Designing an antibody Fv against a PrcB C-terminal domain-containing protein

The target is a PrcB C-terminal domain-containing protein from Eubacteriales: MRHFYRMMTVIILTCIMLCGCSKENPPDKIADTDFTVITGSDIPEELQSLINERKKNPFSLTFTDQSYLYVVRGYGKQSCGGYKITVNDFCKREDGLYFDTELFGPKSDNPDERSSYPYIVIKTEYVDLPVSFSK

The starting Fv, with heavy (H:) and light (L:) chains each numbered sequentially, is: VH: EVKLVESGGDLVKPGGSLKLSCAASGFTFSLWTMSWVRQTPDKRLEWVATIDNDGSDIYYPDSVKGRFTISRDNAKNTLYLQIDSLKSEDTAIYFCARDWEEYSLEYWGQGTSVTVSS VL: DIVMTQSPATLSVTPGDRVSLSCRASQTISPLLHWYQQKSHESPRLLIKFASVRASGIPSRFSGSGSGSDFTLSINSVEPEDVGVYYCQNAYSLPLTFGGGTKLEIK

In silico complex, binder last:
Amino acid sequence: MRHFYRMMTVIILTCIMLCGCSKENPPDKIADTDFTVITGSDIPEELQSLINERKKNPFSLTFTDQSYLYVVRGYGKQSCGGYKITVNDFCKREDGLYFDTELFGPKSDNPDERSSYPYIVIKTEYVDLPVSFSK
Amino acid sequence: EVKLVESGGDLVKPGGSLKLSCAASGFTFSLWTMSWVRQTPDKRLEWVATIDNDGSDIYYPDSVKGRFTISRDNAKNTLYLQIDSLKSEDTAIYFCARDWEEYSLEYWGQGTSVTVSS
Amino acid sequence: DIVMTQSPATLSVTPGDRVSLSCRASQTISPLLHWYQQKSHESPRLLIKFASVRASGIPSRFSGSGSGSDFTLSINSVEPEDVGVYYCQNAYSLPLTFGGGTKLEIK
Repeated sequence: MRHFYRMMTVIILTCIMLCGCSKENPPDKIADTDFTVITGSDIPEELQSLINERKKNPFSLTFTDQSYLYVVRGYGKQSCGGYKITVNDFCKREDGLYFDTELFGPKSDNPDERSSYPYIVIKTEYVDLPVSFSK
Repeated sequence: EVKLVESGGDLVKPGGSLKLSCAASGFTFSLWTMSWVRQTPDKRLEWVATIDNDGSDIYYPDSVKGRFTISRDNAKNTLYLQIDSLKSEDTAIYFCARDWEEYSLEYWGQGTSVTVSS
Repeated sequence: DIVMTQSPATLSVTPGDRVSLSCRASQTISPLLHWYQQKSHESPRLLIKFASVRASGIPSRFSGSGSGSDFTLSINSVEPEDVGVYYCQNAYSLPLTFGGGTKLEIK
């Protein structure tokens, strides 16, 4: 009974250590990737429809019209307005593209009572690479 | 070409009611947040209502809340504003506008005139 | 409610002048401020969004600047077609509020 229980504990600890090591070594950045932030009617209608279906919850998606790659990050429903999304980085690494964004706000002593659905859309030249999104 | 055409403005007595319409064309209406903004005779602009693309979020200022009702019919590409219990301060040109998610009003209609007079 | 105060109320200029229109909010709202132009007998037209970003199709002579609660719309070289009223708009919090406008006219 005690020997079996001690063996299971060692196995669990070993698995935890292995999982932790894989998180700390992303591939090195090869290059910054050019992009354009697009808004409003510049967003393809099919893409806008997909965004509208998902925007109430946090989401990430990619879309292509065969000329461009579109990359979208949404932060879901917020209880007020005044949020801003900043692109910290959009770059190529050995295993694909990385889209690093951050949600800021709101800074207010008078909270806004409107709902908002912060999302950002970028457009870049088409490339058949996977996109990884920041947390 | 984006086109917004308001209609239904009229001369009405205080306490009356009116329903304004905004016919949309040149874009996929059901994807867009829409707003109503009015311009009073002194040329001041006042926001009066916003409705999101599917009607699930609706906002009004306190000055019109309870009297004004914004709605949309996405099958007919039409935005509406029901105006009840009309007051003299409701006299204005009423514009519909396409409002994208950051409250910038990209496209405006030509407006419809509402006059409230005894 | 956020009060938007514009000055001057009227600005008379000669074509080619550089002009600046002031908008002040009653609290910090940067960058959630938009500018509109309204020509005689026309609807308002979006000029500048987020204090400094020109809307699509707006000539490069128009620019916006400012931070905190103080904002400026600049016209580098006024043209006769720029005659009209210019409004700033709070987009920071509800209710959405507009300034009283600055009328631009040619001498």

All structures and binding outcomes here are computed, so only experiments could confirm them.

The first candidate makes H:D57M and H:Y59D in CDR-H2. The starting design has no reliably placed interface, so the old contacts are unknown. The pair ranks lower and its placement is also uncertain, leaving no structural explanation.

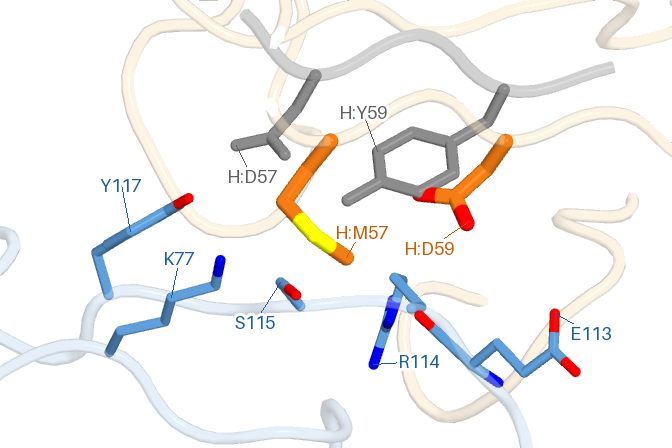
H:D57M and H:Y59D, with old side chains in gray, new ones in orange and target residues, including K77, R114 and Y117, in blue. Only one of the repeated predictions is pictured each time, with dashes for its possible hydrogen bonds; the text counts only contacts that most of the models share.

Again from the start, H:L31K adds a charge to CDR-H1 and L:Y92L removes a ring from CDR-L3. This comes out behind in the prediction, with no dependable contacts to interpret.

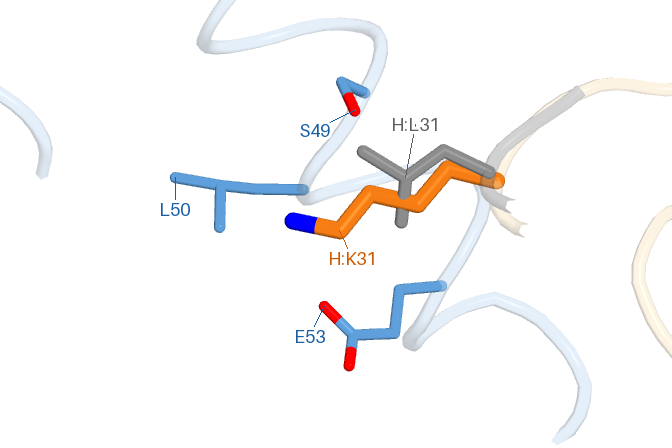
H:L31K with target S49, L50 and E53, the old binder overlaid on the new pose.

Next, H:T28A, H:Y59G and H:E101I take a polar group from each heavy-chain CDR. The set is predicted to be deleterious, and the binding mode stays unresolved.

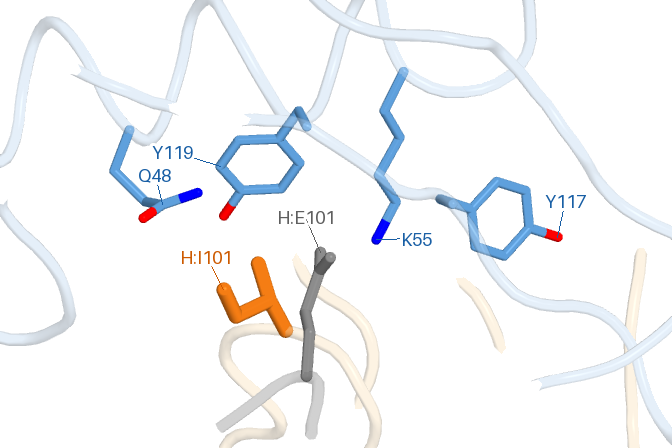
H:E101I with target Q48, K55, Y117 and Y119.

H:L31F, H:D54N and L:L94I add a ring, remove a charge and move a side-chain branch, respectively. The candidate ranks below the start, again without a trustworthy pose.

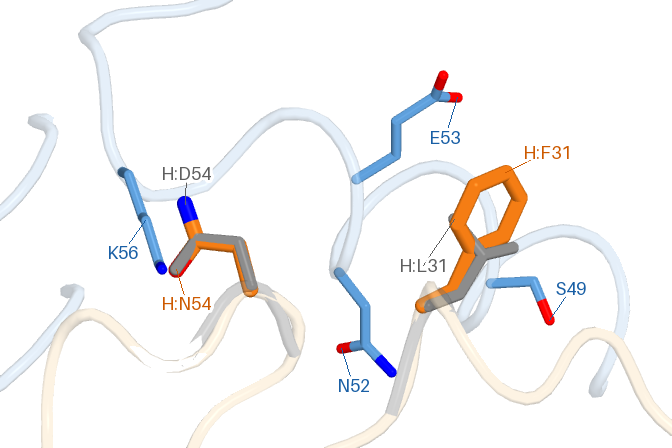
H:L31F and H:D54N with target S49, N52, E53 and K56, the old binder overlaid on the new pose.

H:E101D shortens an acid in CDR-H3, while L:S30D adds one to CDR-L1. This pair comes out ahead in the prediction and becomes the running best. The Fv now settles into a defined pose, although H:D101 only grazes target Y119 and L:D30 has no consistent partner, so direct contacts do not explain the gain.

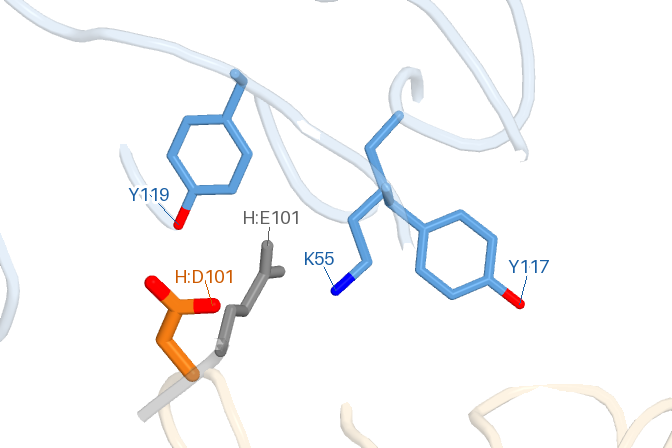
H:E101D with target K55, Y117 and Y119.

On that background come H:F27V, H:E102Q and L:L94E. H:F27 brushes target E45, H:E102 forms a salt bridge with target R114, and L:L94 lies against that arginine while its backbone hydrogen-bonds to target D112. The combination is predicted to be damaging. The pose becomes uncertain again, possibly because two partners of the arginine change at once.

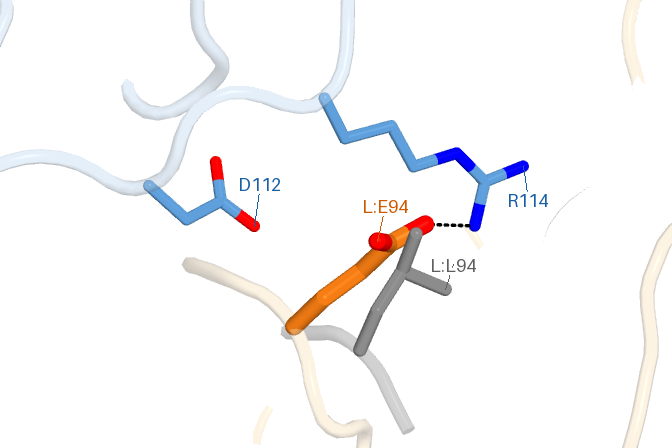
L:L94E with target D112 and R114.

Another candidate combines H:L31V, H:W100Y and L:L32D. H:L31 rests on target S49 and E53, H:W100 covers target G40, S41, E45 and Q48, and L:L32 just reaches target R114. It ranks higher, and all three mutations are kept. H:V31 retains a backbone hydrogen bond to target N52, H:Y100 touches target G40 and Q48 without the tryptophan's hydrogen bonds, and L:D32 has no stable contact. The benefit may come from a shifted pose, which pairs H:D101 with target K55 and H:E106 with target S41, though the H:E102 salt bridge is lost.

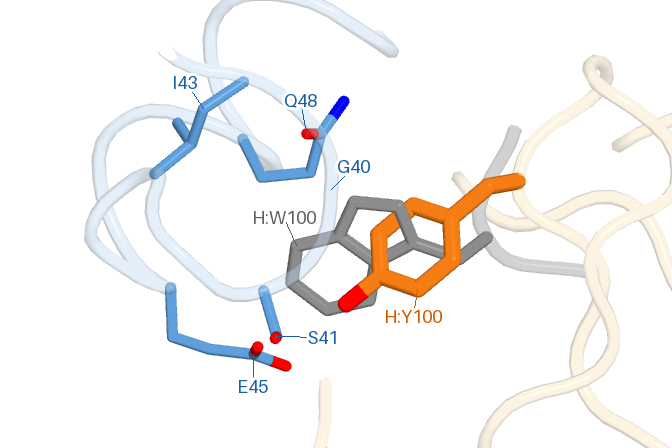
H:W100Y with target G40, S41, E45 and Q48.

L:I29V and L:P31D alter CDR-L1 residues with no lasting target contact, and L:L94F enlarges the leucine against target R114. The result falls behind the running best in the prediction. L:D31 bridges to target K84 and L:F94 keeps the leucine's contacts, but the pose moves and H:D101 loses target K55, which may offset the new ion pair.

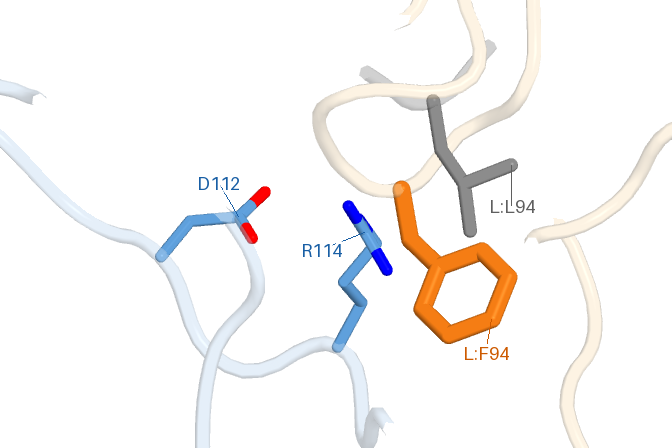
L:L94F with target D112 and R114.

H:D57E lengthens an acid that bridges to target K77 and hydrogen-bonds to target Y117, while H:E102G removes a now unengaged side chain. Together they are predicted to be beneficial and are carried forward. H:E57 gives up the salt bridge but both bonds to and packs against the tyrosine, and the H:G102 backbone bonds to target R114. The adjusted pose also lets H:T28 hydrogen-bond to target E45. Longer reach and a more flexible loop could both contribute.

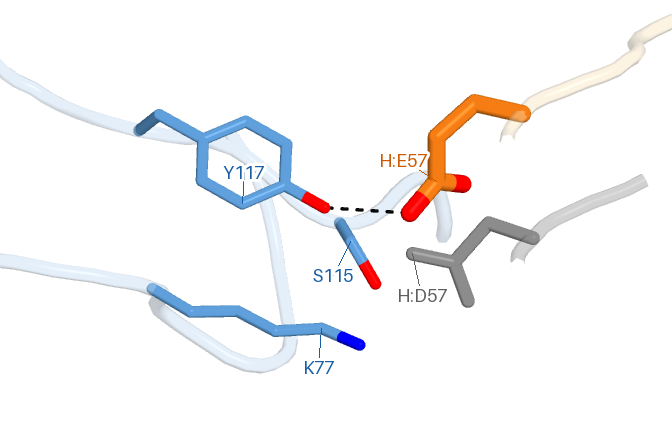
H:D57E with target K77, S115 and Y117.

H:F27L, H:W32I and L:L94A all shrink side chains. H:F27 skims target E45, H:W32 hydrogen-bonds to that glutamate and lies on target G40 and Q48, and L:L94 contacts target D112 and R114. This candidate ranks far lower. H:I32 scarcely reaches target N52, and L:A94 loses the backbone bond to target D112. Losing the indole's broad face and hydrogen-bond donor is a plausible cause, though it is not tested alone.

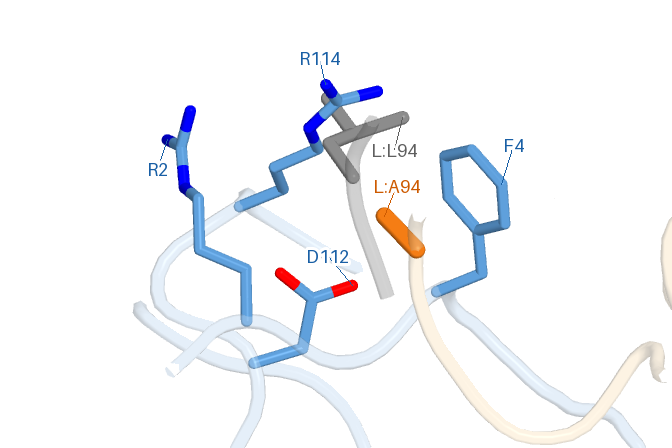
L:L94A with target R2, F4, D112 and R114.

H:V31H replaces the valine against target E45 and Q48, and H:S56R replaces a serine lightly touching target K56. The pair is predicted to be strongly deleterious. H:H31 hydrogen-bonds to target S49 and meets target E53, while H:R56 gains nothing. The bulkier residues may push CDR-H1 along the target helix, since H:T28 loses its bonds to target E45 and H:W32 leaves target G40.

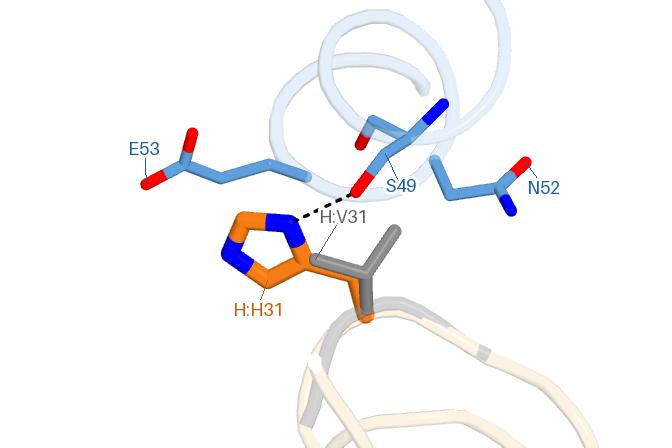
H:V31H with target S49, N52 and E53, the old binder overlaid on the new pose.

L:P31D and L:L94F return, now with H:Y103G. H:Y103 and L:L94 both lean on target R114, whereas L:P31 has no regular partner. The set is predicted to be advantageous and becomes the running best. H:G103 makes no steady contact and L:F94 holds the arginine. L:D31 and L:D32 both bridge to target K84, with L:D30 packed alongside, although H:D101 again loses target K55. Removing the tyrosine may give the light chain room to engage, but the background has also changed since the earlier attempt and L:I29V is absent.

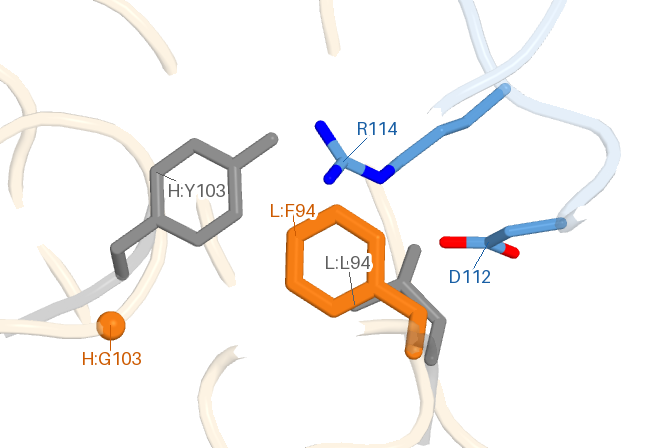
L:L94F and H:Y103G with target D112 and R114.

H:Y100R comes with L:S52L. The tyrosine sits on target T39, G40 and I43 and hydrogen-bonds to target Y119, while the serine has no persistent contact. This comes out far behind in the prediction. H:R100 bridges to target E45 and bonds to target G40 and Q48, and L:L52 stays unengaged. H:T28 loses its hold on the glutamate, so the new bonds seem to come at the expense of existing ones.

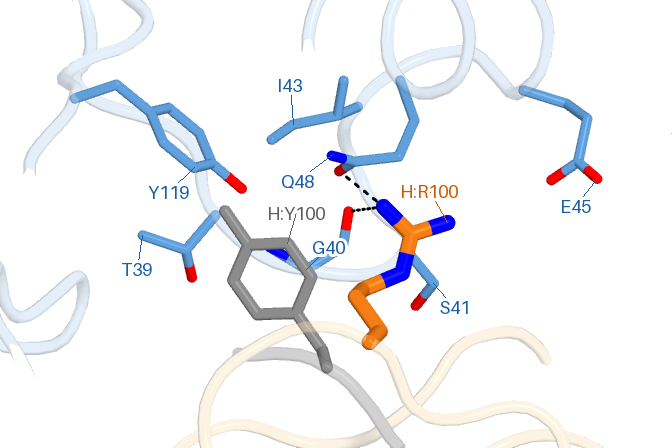
H:Y100R with target G40, E45, Q48 and Y119.

H:Y100R is then paired with H:N53Q, at a CDR-H2 asparagine on the fringe of target N52 and K55. The candidate ranks much lower. H:Q53 bonds to the target N52 backbone, but H:R100 behaves as before and H:T28 again detaches. The repeat suggests that the arginine is the shared problem.

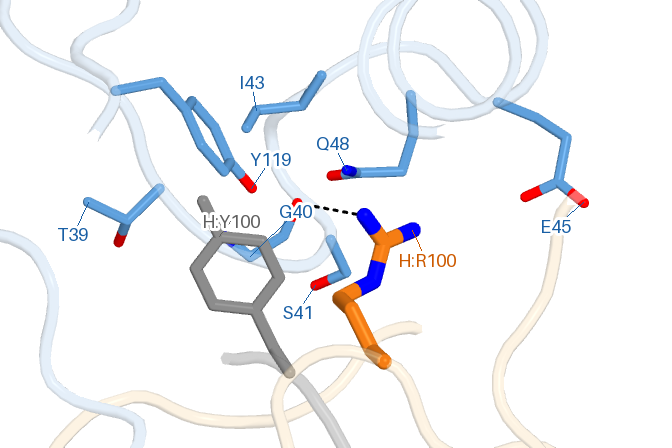
H:Y100R with target T39, I43, E45 and Q48.

H:E106P and L:K49P introduce prolines. H:E106 lies against target G40 and S41, bonding to the latter's backbone, and framework residue L:K49 hydrogen-bonds to target T39 and bridges to target D42. The mutations are predicted to be severely damaging. Neither proline holds a contact, so the loss probably reflects missing polar groups and perhaps a distorted backbone.

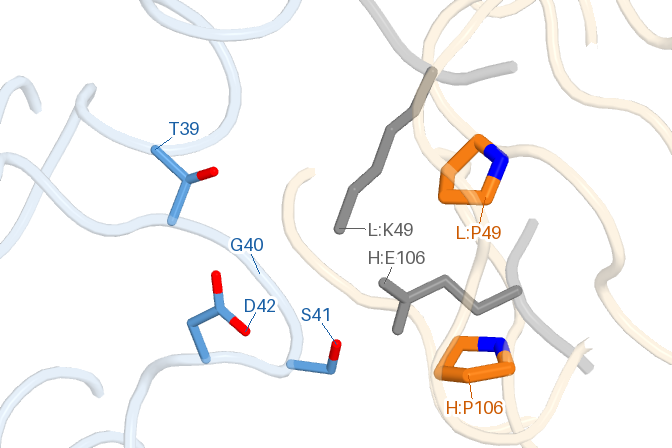
H:E106P and L:K49P with target T39, G40, S41 and D42.

H:R98Y, L:D32E and L:F94Y change, respectively, a marginal contact with target S41, a bridge to target K84 and the ring on target R114. The prediction puts this far behind. All three keep their contacts, while H:Y100 loses its bond to target Y119 and CDR-H1 loosens around target E45. H:R98 may support the base of CDR-H3, but the contacts do not settle the cause.

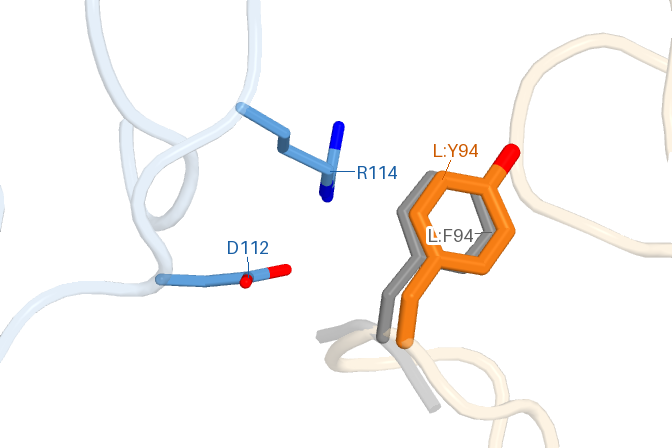
L:F94Y with target D112 and R114.

H:T28S, H:Y59D and H:Y107D are tried together. H:T28 grips target E45, H:Y59 rests on target R114 and bonds to the target S115 backbone, and H:Y107 grazes target S41. The candidate ranks lower. H:S28 keeps only its backbone bond, H:D59 trades the serine bond for a salt bridge to the arginine, and H:D107 disengages. The added ion pair apparently does not cover the losses.

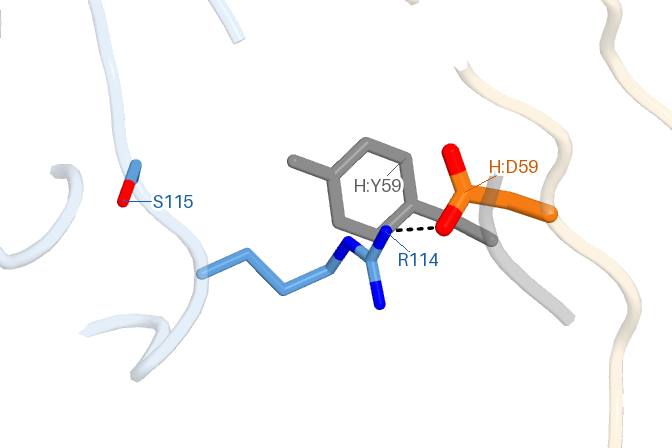
H:Y59D with target R114 and S115.

The overall best carries H:L31V, H:D57E, H:W100Y, H:E101D, H:E102G, H:Y103G, L:S30D, L:P31D, L:L32D and L:L94F, and it ranks far higher than the start in the prediction: VH: EVKLVESGGDLVKPGGSLKLSCAASGFTFSVWTMSWVRQTPDKRLEWVATIDNDGSEIYYPDSVKGRFTISRDNAKNTLYLQIDSLKSEDTAIYFCARDYDGGSLEYWGQGTSVTVSS VL: DIVMTQSPATLSVTPGDRVSLSCRASQTIDDDLHWYQQKSHESPRLLIKFASVRASGIPSRFSGSGSGSDFTLSINSVEPEDVGVYYCQNAYSFPLTFGGGTKLEIK

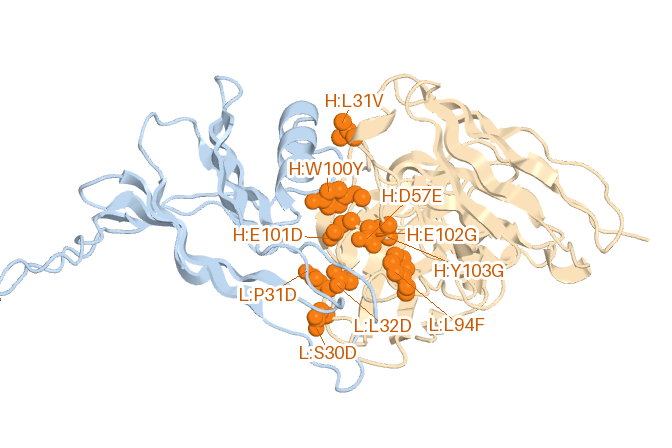
The final complex, with the target pale blue, the binder pale orange and side chains that differ from the start as orange spheres.

For this target, the predictions favor a threonine at H:28, a compact valine at H:31 and a tryptophan at H:32 against the helix bearing target E45 and Q48. The target loop from T39 to I43 is held by a tyrosine at H:100, a glutamate at H:106, a lysine at L:49 and a phenylalanine at L:50. Rings at H:59 and L:94 suit target R114, and a glutamate at H:57 suits target Y117. Aspartates at L:30 to L:32 complement target K84 and K107, in a design with glycines at H:102 and H:103.

The predictions disfavor arginine at H:100, prolines at H:106 and L:49, larger residues at H:31, and losing the rings at H:32 or H:59. Every mutation came in a group, so these preferences are inferences, but a new salt bridge repeatedly fails to pay off when established contacts are lost along with it.